# Changing a nanobody's contacts with the chaperone Tir

The nanobody studied here covers a surface of the Marinobacter molecular chaperone Tir that is built mostly from beta strands. Aspartates and glutamates are plentiful there, alongside nonpolar side chains and a few arginines.

Target sequence: MTKPFDTVKAYVETLSLHVDQEDTEEQMLVVSAEKQGIHRLVIDCEDDILVIEQYLLDIPSASRDQYRHLLKINRELVHGALCLDEAGTRLIFRDTLALANLDLNELEGSVNALSLMLTEHADDLIQLAQQEGDAA

Starting nanobody: QVKLEESGGGLVQAGRSLRLSCAASEHLSKFRRVGWFRQAPGKERESVAVIRLIAGSTSYADSVKGRFTISRDNAKKTLYLQMNSLKPEDTAVYYCAARDGLSNLPWSWGQGTQVTVSS

Co-folded model of the target and the binder:
Amino acid sequence: MTKPFDTVKAYVETLSLHVDQEDTEEQMLVVSAEKQGIHRLVIDCEDDILVIEQYLLDIPSASRDQYRHLLKINRELVHGALCLDEAGTRLIFRDTLALANLDLNELEGSVNALSLMLTEHADDLIQLAQQEGDAA
Amino acid sequence: QVKLEESGGGLVQAGRSLRLSCAASEHLSKFRRVGWFRQAPGKERESVAVIRLIAGSTSYADSVKGRFTISRDNAKKTLYLQMNSLKPEDTAVYYCAARDGLSNLPWSWGQGTQVTVSS
């Protein structure tokens, strides 16, 4: 009855996140909220942790100053962090939460942190993405 | 697209052991899940053992708990399944599987390796 994945699904619904995909066996959701900048956010129950992760953009290369700036943005985040993938070519937002004490405000906090970061730093992220297209 | 290649299958007597290997074309840390599935004749493919790579935890089907062990060697990009105390009911084609960690949910599959357990 009170499986953690069912609790997470109820919270996702309460936060008005649209469920794009669900894998019930693996306890994963992909969710969106267009007005909040949430695009295919992965919500993944992995045993006793909840992983919250959104791919943001490709950065096959970035300058030293651009990586420094991303780390400064990380200092502003109340929840989660900007990360690179293993190859170092994709920018990802990622947060992890304990499932044992998860309540609505914890999940909402992660989603709001992502949304706020996108709102505050959209121009910086757009500049990073445009470097792939030969624009300076 | 990841390529997965299983090896180590064969004919084995009940009560004996066998170790399966799966070579991946990419580092295992790029995936959210890696694991082993099997399909016996006339049955649907079922999960055997899965590693949740972010948490580092594993899950096993009830029918293999205590007998099978999944493990990995990241440097060799290899996933293993150690199968002990094999039973005729373990006879199946065994598949290596991996699941991308980003916004894509489908599994990628190997071609499979036959394991036959004789009494």

All structures and effects on binding described here are computed, and none has been checked by experiment. Residues are numbered sequentially along each chain, without an antibody numbering scheme. Each variant is made from, and compared with, the best design so far, called the incumbent.

## R99G and S103A

Together, R99G and S103A in CDR3 are predicted to diminish binding greatly. In the incumbent, Arg99 forms a salt bridge with Tir's Asp23 and lies against its Glu26, while Ser103 makes a backbone hydrogen bond to Tir's Arg40. The variant cannot be placed reliably on the target. Glycine may leave the loop too flexible, but neither change is tested alone.

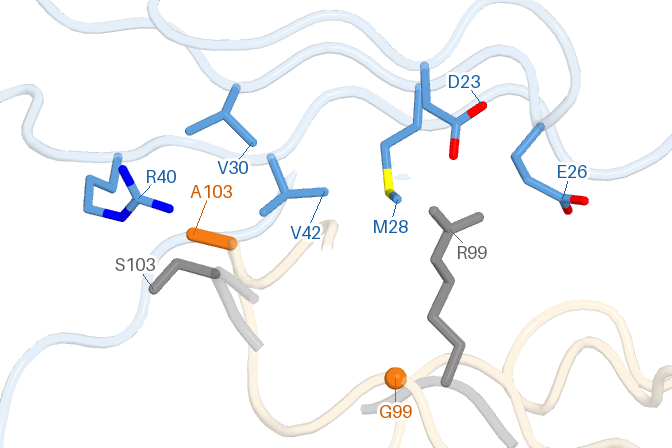
R99G and S103A, with old side chains in gray, new ones in orange and Tir residues, including Asp23, Glu26 and Arg40, in blue. Throughout, dashed lines are the polar contacts of just the one model drawn; some don't hold up in repeat predictions, and the text doesn't count them.

## R33Y and L105F

The variant with R33Y in CDR1 and L105F in CDR3 is expected to be a much weaker binder. The nanobody's Arg33 forms salt bridges with Tir's Glu26, Asp44 and Glu46, and Leu105 rests on Tir's Gln21, Met28 and Val30. No dependable model of the new complex emerges. Neutral tyrosine cannot balance that acidic cluster, a likely cause, though the bulkier phenylalanine may contribute.

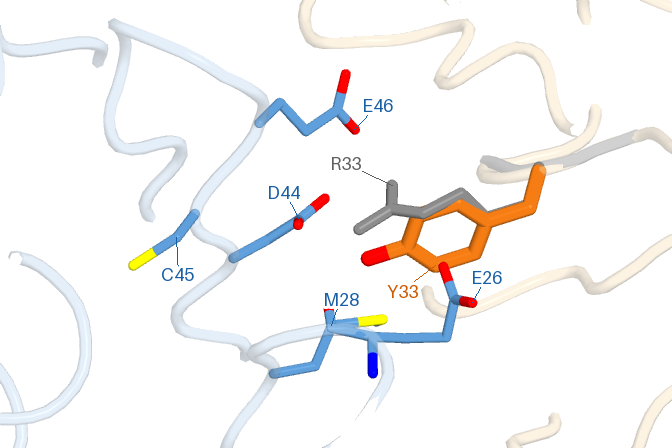
R33Y, overlaid on the incumbent's pose, near Tir's Glu26, Asp44 and Glu46.

## S29P and R99P

The calculation strongly disfavors S29P in CDR1 paired with R99P. The nanobody's Ser29 only grazes Tir's Glu86, whereas Arg99 engages Tir's Asp23 and Glu26. With the prolines, the binding arrangement becomes uncertain. Proline restricts the backbone and removes its amide hydrogen, so either loop could be distorted.

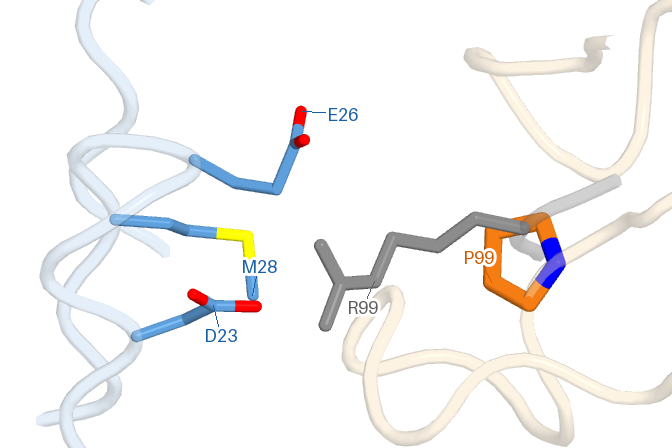
R99P beside Tir's Asp23, Glu26 and Met28.

## K30D

K30D in CDR1 is predicted to boost binding, and this variant becomes the incumbent. Lys30 has no lasting contact with the target, but Asp30 lies against Tir's Glu86 and hydrogen-bonds to its backbone. The nanobody's His27 also settles against Glu86. These gains apparently outweigh repulsion from Tir's nearby Asp85: an acidic side chain can suit an acidic loop when its partner is the backbone.

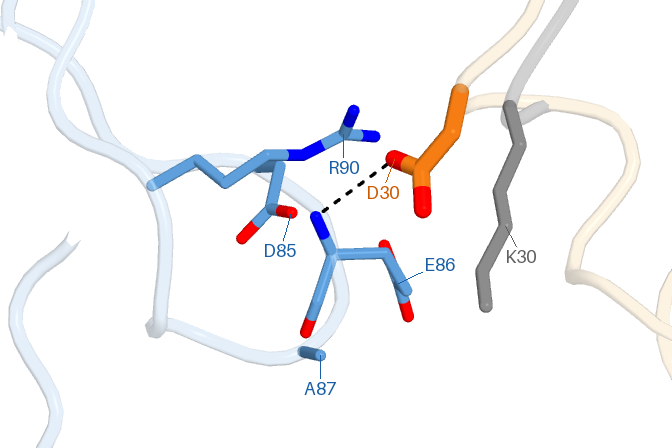
K30D beside Tir's Asp85, Glu86, Ala87 and Arg90.

## R32K

R32K in CDR1 is predicted to be harmless but no help, and is not kept. Like the arginine, Lys32 touches Tir's Met28, Val42 and Asp44 and forms salt bridges with Asp44 and Glu53. The two long, positive side chains seem interchangeable here.

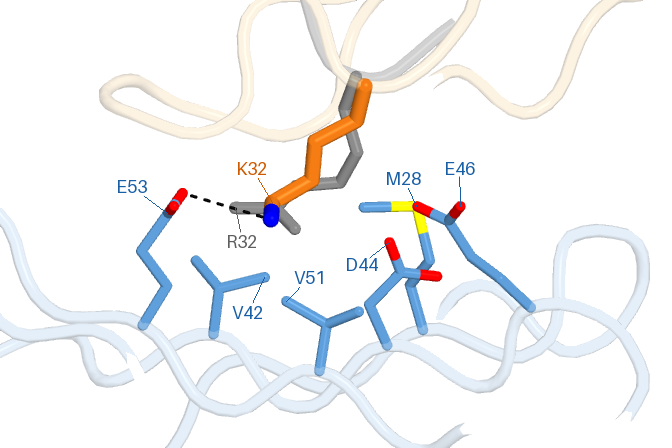
R32K among Tir's Met28, Val42, Asp44 and Glu53.

## W107R

W107R in CDR3 is computed to be about neutral, so tryptophan stays. Both side chains lie against Tir's Glu26, and arginine adds a salt bridge to it. The nanobody's Ser103 also gains a backbone hydrogen bond to Tir's Arg40. The new charge pair may only repay the cost of drawing its partners out of water.

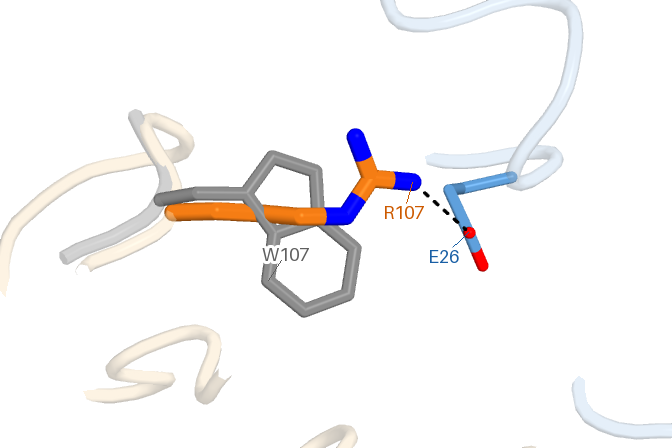
W107R next to Tir's Glu26.

## R32K and I54Y

Combining R32K with I54Y in CDR2 leaves predicted binding about the same, and the incumbent stands. Lys32 again preserves the arginine's contacts. Tyr54 keeps isoleucine's contacts with Tir's Glu46, Val51 and Arg94 and adds a hydrogen bond to its Glu53. The nanobody's Ala55 shifts from Tir's Ile49 to Asp47, and its His27 reaches Tir's Ala87. The site appears to accept a larger side chain without rewarding it.

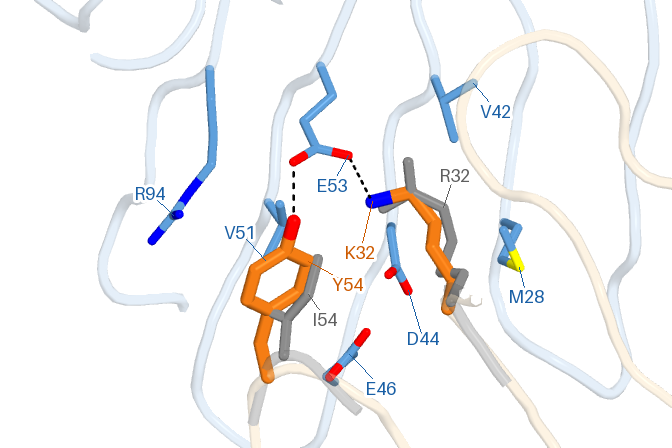
R32K and I54Y near Tir's Asp44, Glu46, Val51, Glu53 and Arg94.

## S57Y and G101K

S57Y in CDR2 with G101K in CDR3 is predicted to be harmful, and both are dropped. Tyr57 touches Tir's Asp47 but loses serine's hydrogen bond to it. Gly101 only brushes Tir's Val42 and Glu53, whereas Lys101 brings positive charge close to Tir's Arg94. Either effect could explain the result; even an acidic surface has spots that repel lysine.

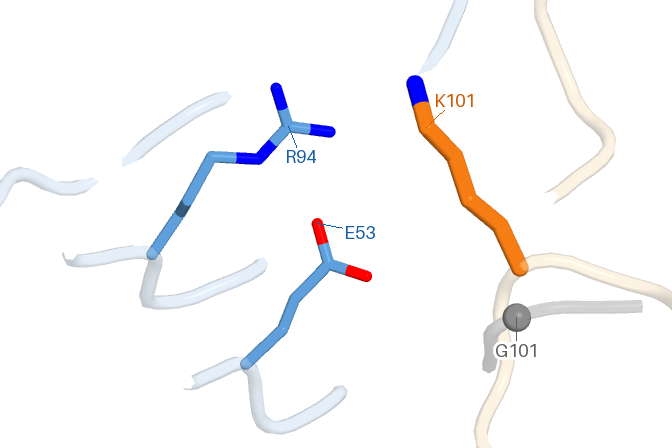
G101K near Tir's Glu53 and Arg94.

## R99I and N104T

With R99I and N104T in CDR3, the nanobody is expected to be a stronger binder, and both changes are carried forward. Ile99 trades the salt bridge with Tir's Asp23 for packing against its Glu26 and Met28. Asn104 hardly reaches Tir's Gln21 and Arg40, while Thr104 sits on its Val30 and Val42. The nanobody's Arg32 loses its salt bridge to Tir's Asp44. Nonpolar contact from the branched side chains plausibly more than covers the lost charge pairs.

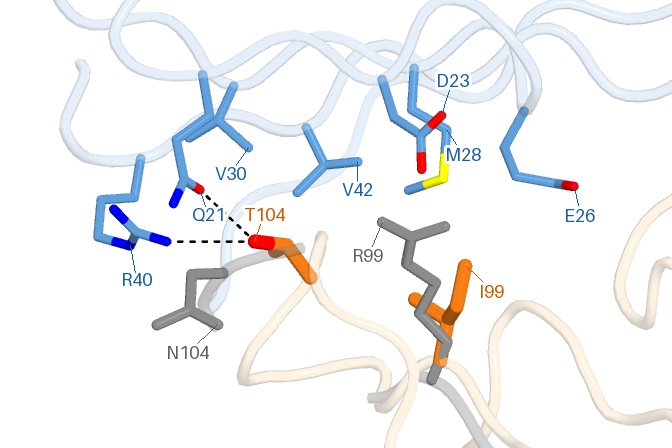
R99I and N104T with Tir's Asp23, Glu26, Met28, Val30 and Val42.

## S103G and P106D

The CDR3 pair S103G and P106D is favored by the calculation and joins the incumbent. Gly103, like the serine, makes only glancing contact. Asp106 hydrogen-bonds to Tir's Gln21, where proline had no stable partner, and the nanobody's Leu105 adds a backbone hydrogen bond to the same glutamine.

Elsewhere, the nanobody's Arg32 and Arg33 gain contact with Tir's Met28 as Ile99 loses it, and its Ser29 and Ala55 each give up an interaction. Greater flexibility may let CDR3 reach Gln21, but the credit belongs to the pair.

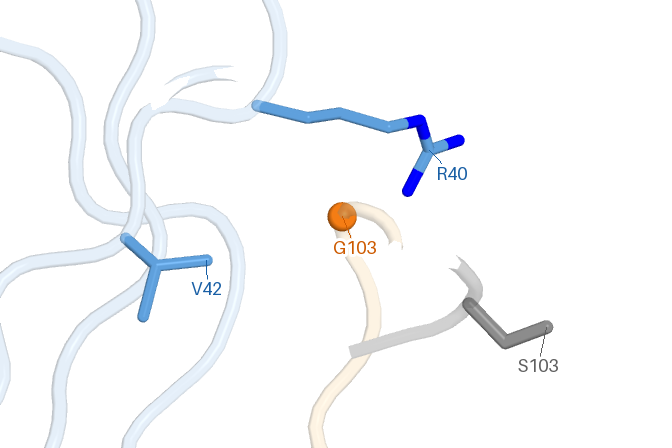
S103G near Tir's Arg40 and Val42, with the earlier nanobody overlaid on the new pose.

## R33T

R33T is computed to be unfavorable, so arginine remains. Arg33 pairs with Tir's Glu26, Asp44 and Glu46 and hydrogen-bonds to the Glu26 backbone. Short, neutral threonine scarcely reaches Tir's Glu26 and Met28. The nanobody's Arg52 picks up a salt bridge to that glutamate, which may partly compensate.

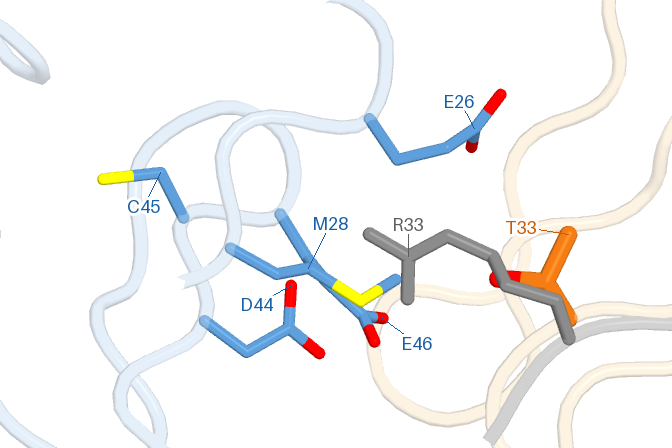
R33T facing Tir's Glu26, Met28, Asp44 and Glu46.

## R32M and S57G

R32M and S57G are jointly predicted to be helpful and are adopted. Met32 keeps arginine's packing against Tir's Met28, Val42 and Asp44, and touches Glu53 without the former salt bridge. Gly57 replaces serine's hydrogen bond to Tir's Asp47 with one from the backbone. The nanobody's Ile54, Ala55 and Ile99 gain contact with Tir's Glu46, Ile49 and Met28, respectively. This suggests a closer overall fit, in which position 32 can do without charge.

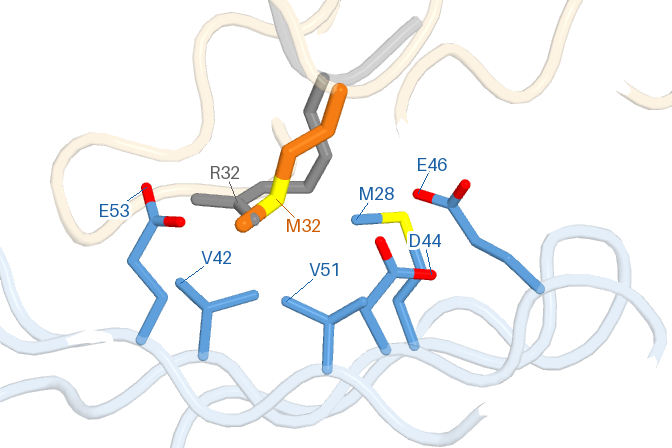
R32M among Tir's Met28, Val42, Asp44 and Glu53.

## R33Y

On its own, R33Y is predicted to diminish binding sharply and is discarded. Arginine's salt bridges to Tir's Glu26, Asp44 and Glu46 are impossible for tyrosine, and the variant finds no trustworthy pose. Taken with R33T, this implies that the site needs a long, positive side chain.

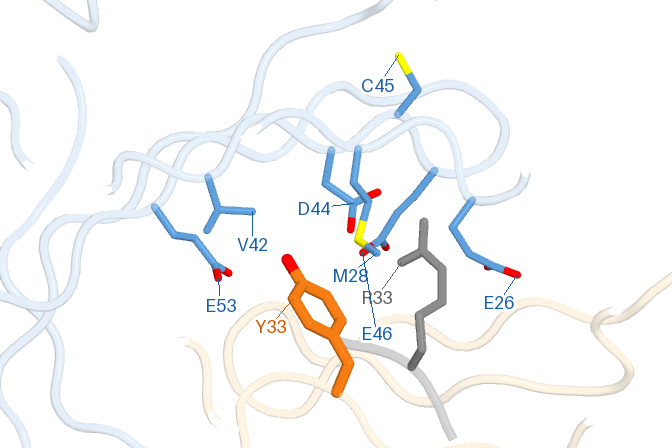
R33Y beside Tir's Glu26, Met28, Asp44 and Glu46.

## D30P and R52Y

D30P in CDR1 with R52Y in CDR2 is computed to be highly unfavorable, and neither is retained. Pro30 still touches Tir's Glu86 but loses the hydrogen bond to its backbone. Tyr52 lies against Tir's Glu46 and Asp47 without arginine's salt bridge to the latter. The nanobody's own Glu26 also loses a salt bridge to Tir's Arg90, and its His27 leaves Tir's Glu86. New hydrogen bonds from the nanobody's framework Ser47 apparently cannot offset losses in both loops.

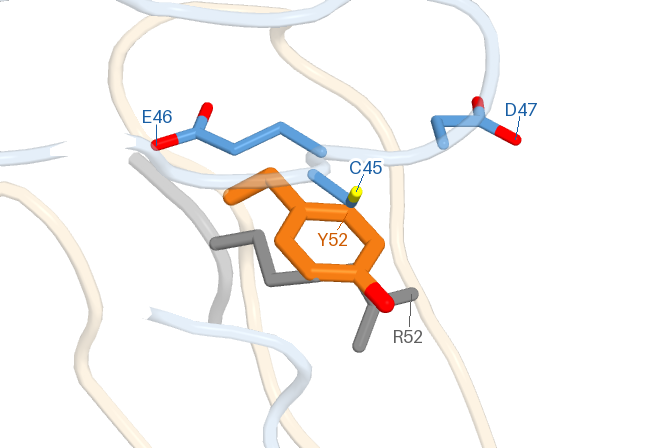
R52Y near Tir's Cys45, Glu46 and Asp47.

## R52K and A55I

R52K and A55I in CDR2 are expected to make a weaker binder, leaving the incumbent in place. Lys52 preserves the contacts with Tir's Glu46 and Asp47, salt bridge included. Ile55 keeps alanine's contacts with Tir's Glu46 and Ile49 but not Asp47. The nanobody's Gly57 loses its hydrogen bond to Asp47, and its Arg33 packs less closely against Glu46. Isoleucine's bulk may displace the loop, though lysine could share the blame.

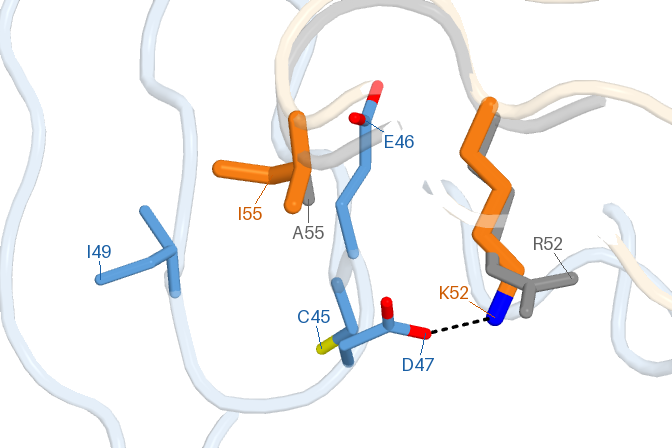
R52K and A55I beside Tir's Glu46, Asp47 and Ile49.

## The resulting design

The best design carries K30D, R32M, S57G, R99I, S103G, N104T and P106D. It is expected to be a much stronger binder than the starting nanobody, and its interface is modeled with confidence.

Final sequence: QVKLEESGGGLVQAGRSLRLSCAASEHLSDFMRVGWFRQAPGKERESVAVIRLIAGGTSYADSVKGRFTISRDNAKKTLYLQMNSLKPEDTAVYYCAAIDGLGTLDWSWGQGTQVTVSS

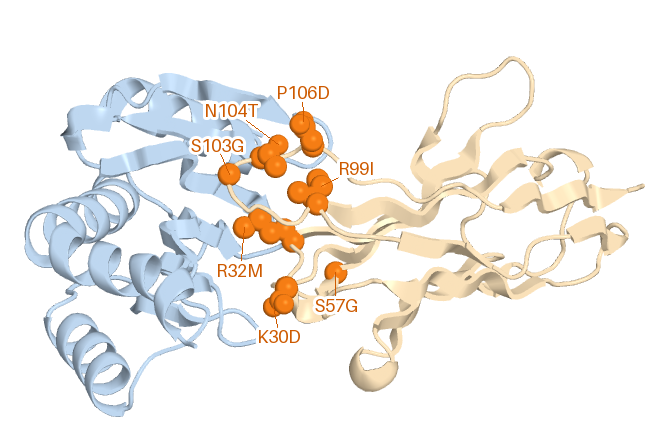
The final complex, with Tir in pale blue, the nanobody in pale orange and the changed side chains as orange spheres.

## What Tir wants from a binder

The predictions most clearly favor arginine at nanobody position 33, facing Tir's Glu26, Asp44 and Glu46, and aspartate at position 30, bonding to the backbone of Tir's Glu86. Both preferences rest on single changes.

Paired changes suggest the rest. Around Tir's Met28, Val30 and Val42, the favored nanobody presents nonpolar Met32, Ile99 and Leu105. Its CDR3 also carries Gly103, Thr104 and an Asp106 that hydrogen-bonds to Tir's Gln21. In CDR2, positive Arg52 and small Ala55 and Gly57 fit against Tir's Glu46 and Asp47. Tyrosine at 54 and arginine at 107 are tolerated without predicted gain.

The calculations argue against replacing Arg33 with a neutral residue. Less certainly, they disfavor glycine or proline at 99, proline in CDR1, tyrosine at 52, bulk at 55 or 57, and positive charge near Tir's Arg94. Acidic as this surface is, they favor positive charge only at particular sites, with close packing and hydrogen bonds elsewhere.